Student: The site on the HopJ type III effector protein mixes greasy side chains, including tryptophan, leucine and methionine, with charged and polar ones. How can a nanobody cover the greasy parts while accommodating their polar neighbours?

The target is: MTPEELIARIRQGDRIAFTDTVEAIDSAYHFTPTEFRNGRGDDVVINPAGTNSGSCKIFGFARLHRLSVTETLALFGDYYWEDVLGRPDGDDHRNIRTFMKYGWEGISFPKSPLAPR

The starting nanobody is: QVQLVESGGGLVQAGGSLRLSCAASGFPIDGSLVAWYRQAPGKQRELVAAINDGSFIYYADFVKGRFTISRGNAKNTVYLQMNSLSVEDTAVYYCATLPVPPTRGGGSYWGQGTQVTVSS

Predicted structure:
């Protein structure tokens, strides 16, 4: 699936598997593991380069394409719909839960983790 | 203050239908991600359906096309139309807003719940 097809399906409200998201990103971009921050204040999640690669790819991709918070969350597939929304008081998937609270204002990359192939 | 009030619950025969409403006050619901949860006695709360201001609608697998979530923006309300009800659907149903900026309110907001009882 191309990035353009992925974005069109997300915007139509289609349910997308997390693995299909990652495959679409990997098919179109070279990934460079990059440190990034998510959240604010005491809630901040600091992601060292080489950790949380799925989140790094998804946030990097969604920023490049100017996706909304809701569109970006949908790229996580059932990690978002089932794991996070199914247990709203849980403490797993810290990057997803933190992004729900702070949105794009909490996301900081020193440089894009993605470059077009 | 922000309030969510559920209504429309009650006693219904198996195979029957109910329409639940979640009325919001203190904020416009049309910018929020709103979800219906349910909890039967002695069981964990589970997600039923969710809707946002875009095209995103989610249904749990157990819904199997029987329920429809919708938004009534003019009434600041989200609905859950429940058809083909069975005894397994008996629970307290809650609506909640989920924390999505810019609708920051410091976290999730929950209603007090409405009882749905399905008799065989």
């Amino acid at each position: 699936m191309t990035p353009e097809e992925l974005i069109a399906r997300i915007r139509q409200g289609d349910r997308i598997a997390f693995t299909d998201t990652v495959e679409a990103i990997d098919s179109a971009y070279h990934f460079t593991p990059t440190e990034f921050r998510n959240g604010r204040g005491d809630d901040v999640v600091i992601n060292p380069a080489g950790t949380n690669s799925g989140s790094c790819k998804i946030f990097g991709f969604a920023r490049l394409h100017r996706l909304s918070v809701t569109e970006t969350l949908a790229l996580f597939g059932d990690y978002y719909w089932e794991d996070v929304l199914g247990r709203p008081d849980g403490d797993d998937h810290r990057n997803i839960r933190t992004f729900m609270k702070y949105g794009w204002e909490g996301i900081s990359f020193p440089k894009s983790p993605l470059a077009p192939r | 203050q922000v309030q969510l009030v559920e209504s429309g619950g009650g006693l219904v025969q198996a195979g029957g239908s109910l329409r639940l409403s979640c009325a919001a006050s203190g904020f416009p619901i049309d910018g929020s991600l709103v979800a219906w949860y349910r909890q039967a006695p002695g069981k964990q709360r589970e997600l039923v359906a969710a809707i946002n201001d875009g095209s995103f609608i989610y249904y749990a697998d157990f819904v199997k096309g029987r329920f429809t979530i919708s938004r009534g923006n003019a009434k600041n309300t989200v609905y859950l139309q429940m058809n083909s009800l069975s005894v397994e659907d008996t629970a307290v149903y809650y609506c909640a807003t989920l924390p999505v900026p810019p609708t920051r309110g410091g976290g999730s907001y929950w209603g007090q719940g409405t009882q749905v009882t399905v008799s065989s």

Tutor: We can compare each variant with the reference, the best design so far. All structures and outcomes here come from computation, not measurement. Numbering runs sequentially along each chain, without an antibody scheme.

Student: In the binder's CDR1, L33 only grazes target Y80. What does L33N do?

Tutor: It ranks worse. No reliable binding arrangement emerges, so the new contacts are unknown, but a polar amide may suit this aromatic neighbour less than leucine does.

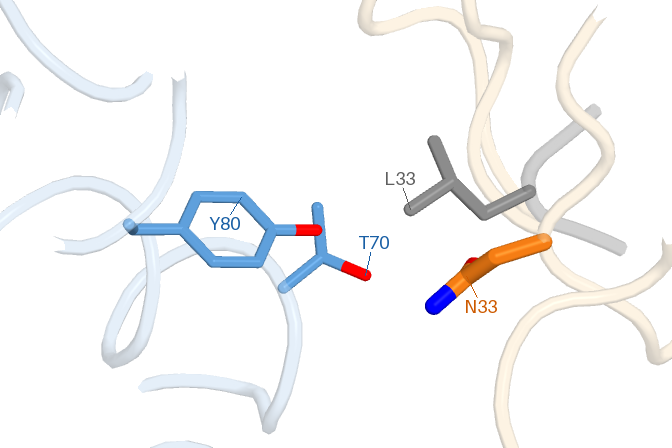
L33N near target T70 and Y80, with the old side chain gray, the new one orange and target residues blue. Only one of the repeated predictions is pictured each time, with dashes for its possible hydrogen bonds; the text goes by what most predictions agree on, which may be fewer bonds.

Student: Binder P101, in CDR3, rests against target M100, Y102 and G103. What about P101E?

Tutor: Predicted binding is far weaker, and the binder cannot be placed with confidence. Glutamate may disturb the loop by replacing a rigid ring with a flexible, charged chain.

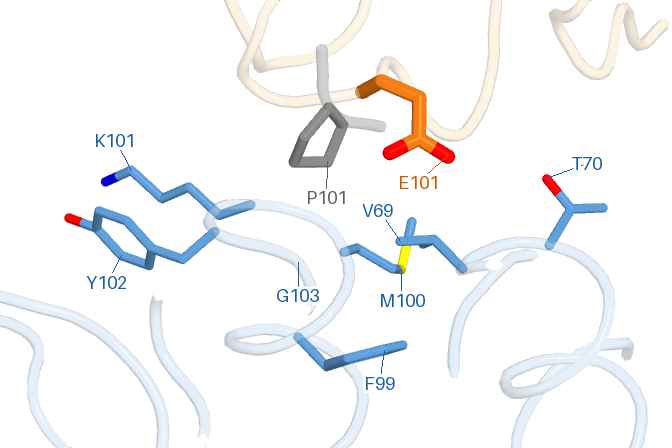
P101E beside target V69, M100, Y102 and G103.

Student: In CDR2, binder F56 contacts target I10, G13, T70, A74 and W81. How does F56V fare?

Tutor: It ranks about the same, so the starting design remains the reference. Valine keeps only target G13 and W81, suggesting that a smaller hydrophobic group can suffice here.

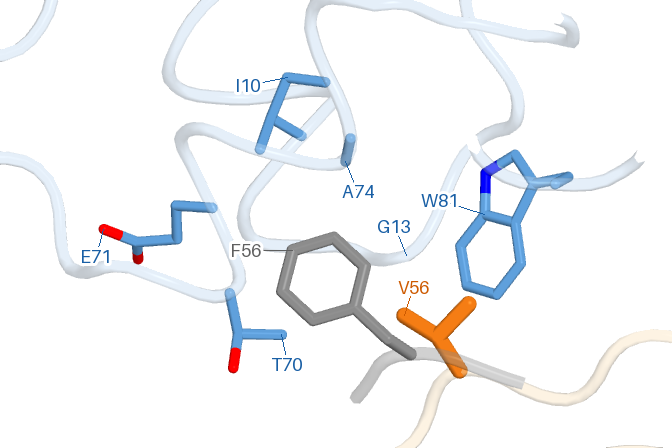
F56V among target I10, G13, T70, A74 and W81.

Student: Binder N52, also in CDR2, lies against target T70. What follows from N52S?

Tutor: Predicted affinity increases, and this variant becomes the reference. Serine hardly reaches T70, but binder D53 gains a hydrogen bond to it. The shorter side chain may give its neighbour room to approach.

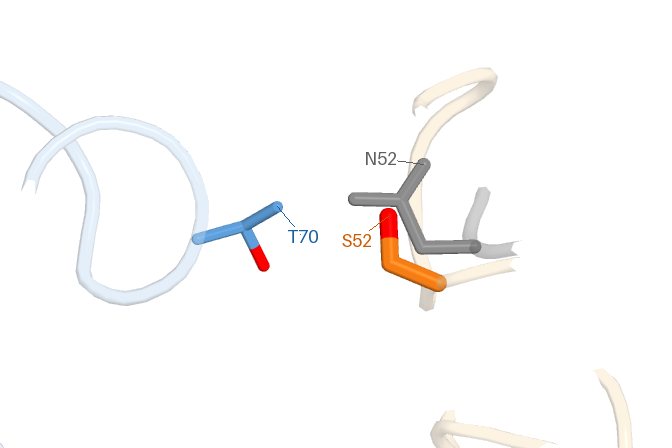
N52S next to target T70.

Student: Binder T103, in CDR3, has no lasting contact with the target. And T103P?

Tutor: It ranks better and is carried forward with N52S. Proline makes no persistent contact either, and binder F56 loses target G13. The contacts don't explain the gain, though proline might steady a useful loop shape.

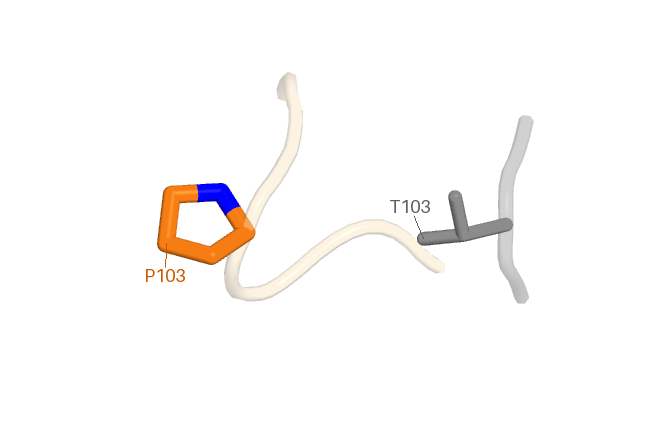
T103P, with the old binder laid onto the new pose and no target residue close enough to draw.

Student: Binder S52 now just brushes target T70. What happens on reverting it with S52N?

Tutor: Predicted affinity decreases sharply, so serine stays. Asparagine also just brushes T70, leaving the size of the drop unexplained. Its amide may fit this spot poorly.

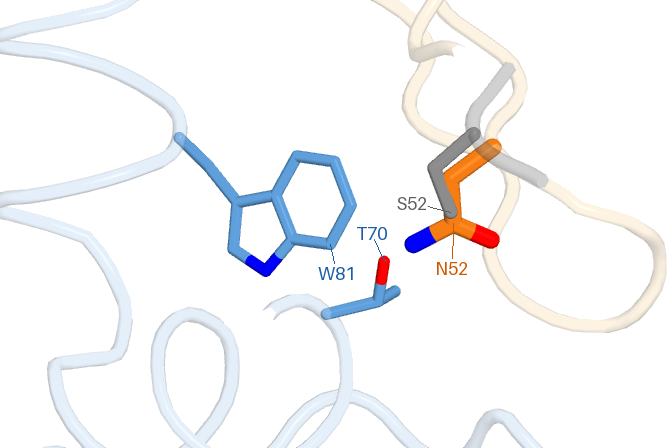
S52N near target T70 and W81.

Student: In this reference, binder L33 lightly touches target Y80, L85 and M100. How does L33I compare?

Tutor: It is expected to be a much weaker binder. Isoleucine grazes only Y80, and binder L98 loses target P88. Since asparagine also fares worse, leucine's particular shape seems to matter beyond its hydrophobicity.

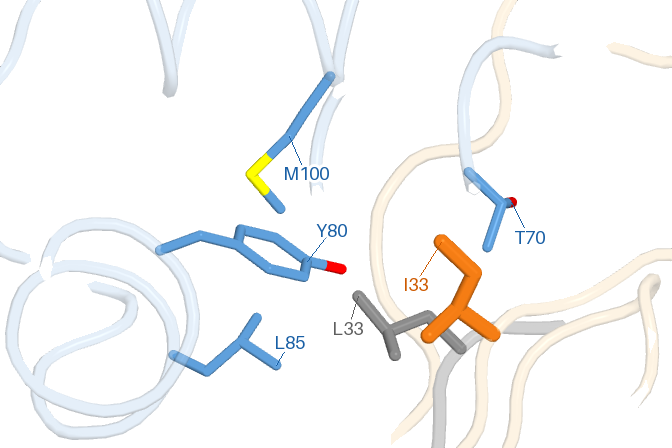
L33I among target T70, Y80, L85 and M100.

Student: Back at binder S52, with its faint contact to target T70, what does S52I give?

Tutor: Predicted binding is essentially unchanged, and the edit isn't kept. Isoleucine reaches target T70, Y80 and W81, but its bulk or the missing hydroxyl may offset the added contact.

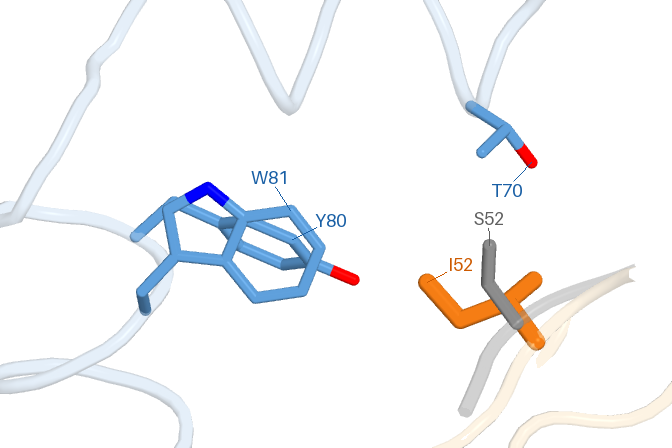
S52I beside target T70, Y80 and W81.

Student: Binder Y58, in CDR2, leans on target R15, W81 and E82. What about Y58F?

Tutor: The ranking holds about level, and tyrosine stays. Phenylalanine meets the same residues, which suggests that the hydroxyl contributes little.

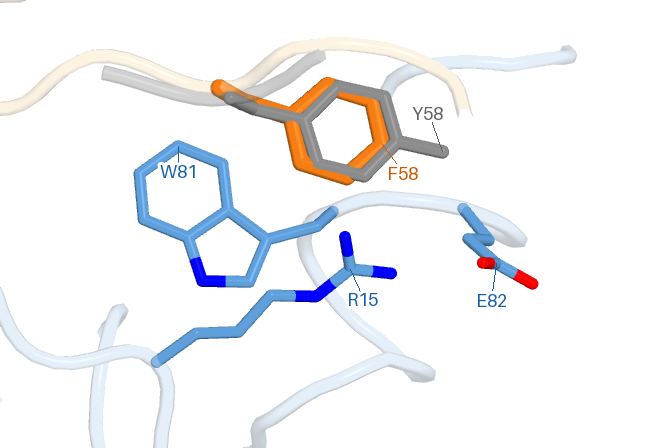
Y58F against target R15, W81 and E82.

Student: In CDR3, binder V100 skims target M100 and K101. What is the effect of V100L?

Tutor: It ranks far worse. Leucine skims the same residues, while binder L33 gains firmer contact with target L85 and binder L98 loses target P88. The longer side chain may displace the loop.

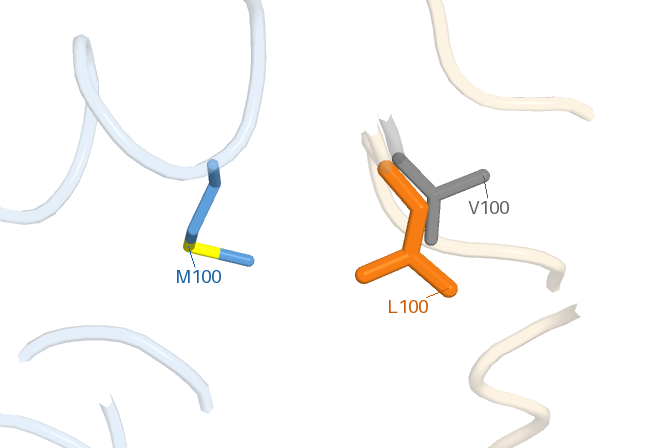
V100L near target M100.

Student: Binder Y58 still meets target R15, W81 and E82. How does Y58Q do?

Tutor: Predicted binding is much weaker. Glutamine keeps only W81, and binder F56 loses target I10 and E71. New contacts from binder Y37 to target L85, and from binder L98 and P99 to target M100, don't compensate. Nor does separating binder D61 from the like charge of target E82. Given the phenylalanine result, the aromatic ring probably matters.

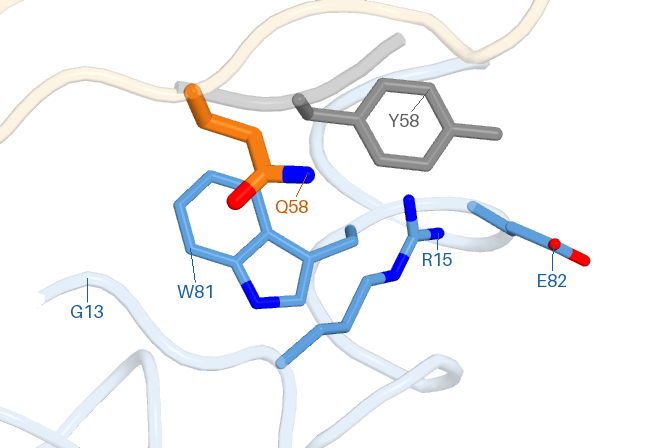
Y58Q among target G13, R15, W81 and E82.

Student: What if binder S52, still only glancing off target T70, takes the edit S52T?

Tutor: This variant is expected to be a stronger binder and becomes the reference, retaining T103P. Threonine sits against target T70 and W81. Its extra methyl plausibly adds contact while, unlike isoleucine, it stays small and keeps a hydroxyl.

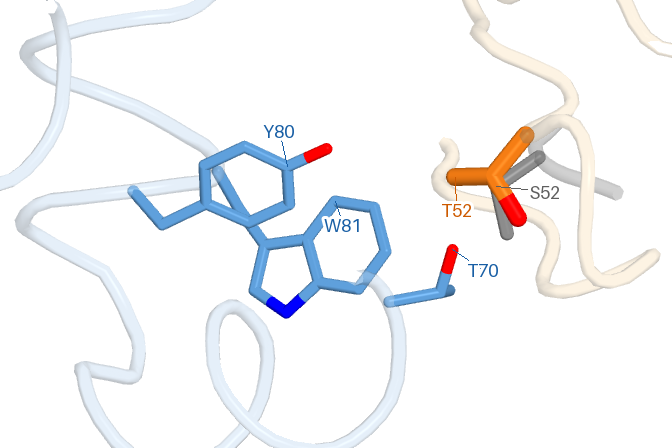
S52T beside target T70, Y80 and W81.

Student: Binder F56 now covers target I10, T70, E71, A74 and W81. What comes of F56T?

Tutor: There is a large decrease in predicted affinity. Threonine touches only target G13 and W81. Binder D61 loses its salt bridge to target R15, binder L98 trades target P88 for L85 and M100, and binder P102 gains target Y102. Similarly sized valine is tolerated, so polarity may be the problem, although the two edits start from different references.

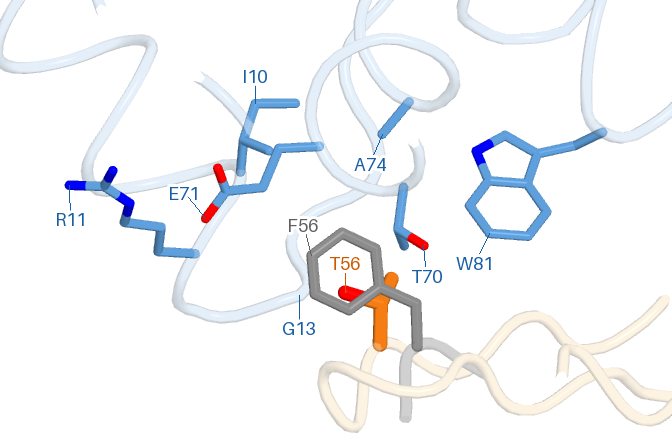
F56T among target I10, G13, T70, E71, A74 and W81.

Student: Binder P101 now nestles against target V69, Y102 and G103. And P101G?

Tutor: The variant ranks much worse. Glycine forms a backbone-to-backbone hydrogen bond with target M100, while binder L33 gains target L85 and binder F56 gains target G13. As with glutamate, losing proline's ring probably costs both fit and rigidity.

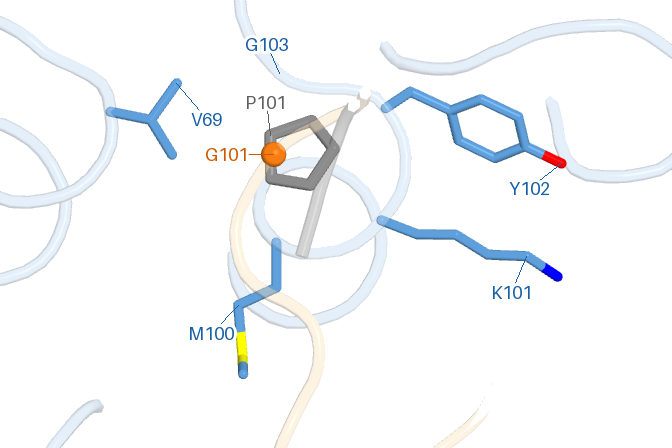
P101G near target V69, M100, Y102 and G103.

Student: Binder V100 remains in slight contact with target M100 and K101. What does V100I do?

Tutor: Predicted binding becomes far weaker. Isoleucine grazes only M100, binder F56 swaps target E71 for G13, and the salt bridge from binder D61 to target R15 disappears. Both larger replacements fare badly, so space here may be tight.

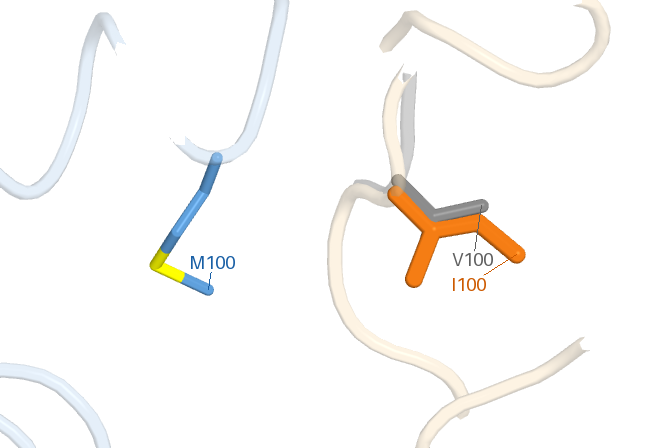
V100I next to target M100.

Student: Binder G54, in CDR2, scarcely meets target T70. How does G54S fare?

Tutor: Predicted affinity stays about the same, so glycine remains. Serine lies against T70 and hydrogen-bonds to it, but the cost of shedding water may cancel that benefit.

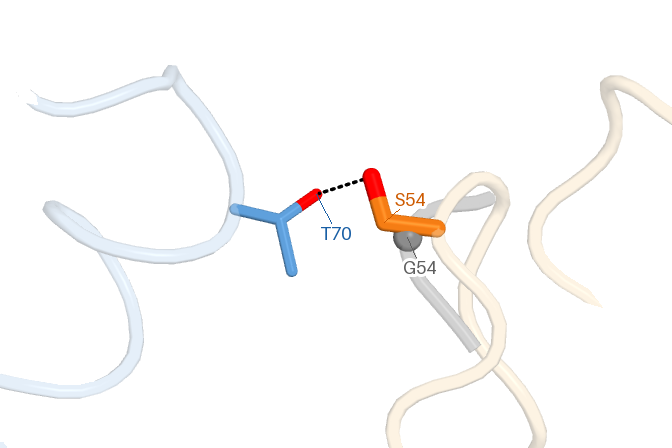
G54S beside target T70.

Student: Which design comes out best overall?

Tutor: The one carrying N52T, reached through serine, and T103P. It ranks far better than the start, and its interface is predicted with confidence.

Its sequence is: QVQLVESGGGLVQAGGSLRLSCAASGFPIDGSLVAWYRQAPGKQRELVAAITDGSFIYYADFVKGRFTISRGNAKNTVYLQMNSLSVEDTAVYYCATLPVPPPRGGGSYWGQGTQVTVSS

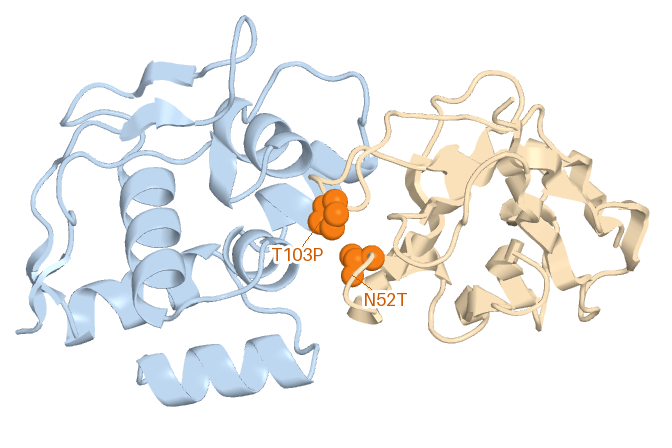
The whole final complex, with the target pale blue, the binder pale orange and the side chains from N52T and T103P as orange spheres.

Student: What does this target want from a binder?

Tutor: The predictions favor hydrophobic cover around target W81, supplied by CDR2. That means an aromatic ring at binder position 58, a nonpolar side chain at 56 and compact threonine at 52, with binder D53 hydrogen-bonding to target T70. In the binder's CDR3, they favor proline at 101 against target V69, Y102 and G103, and proline at 103 despite its lack of steady contact.

The framework also carries the modelled interface, though no edit tests it. Binder Y37 hydrogen-bonds to the backbone of target L85, binder L47 covers target L85 and G86, and binder Y37 and W110 join CDR3's L98 around target P88. Binder R45 and D61 form salt bridges with target D89 and R15, respectively.

The predictions argue against asparagine at binder position 52, threonine at 56, glutamine at 58, and glutamate or glycine at 101. They also favor keeping binder L33 and V100, where even conservative edits are costly although those residues hardly touch the target.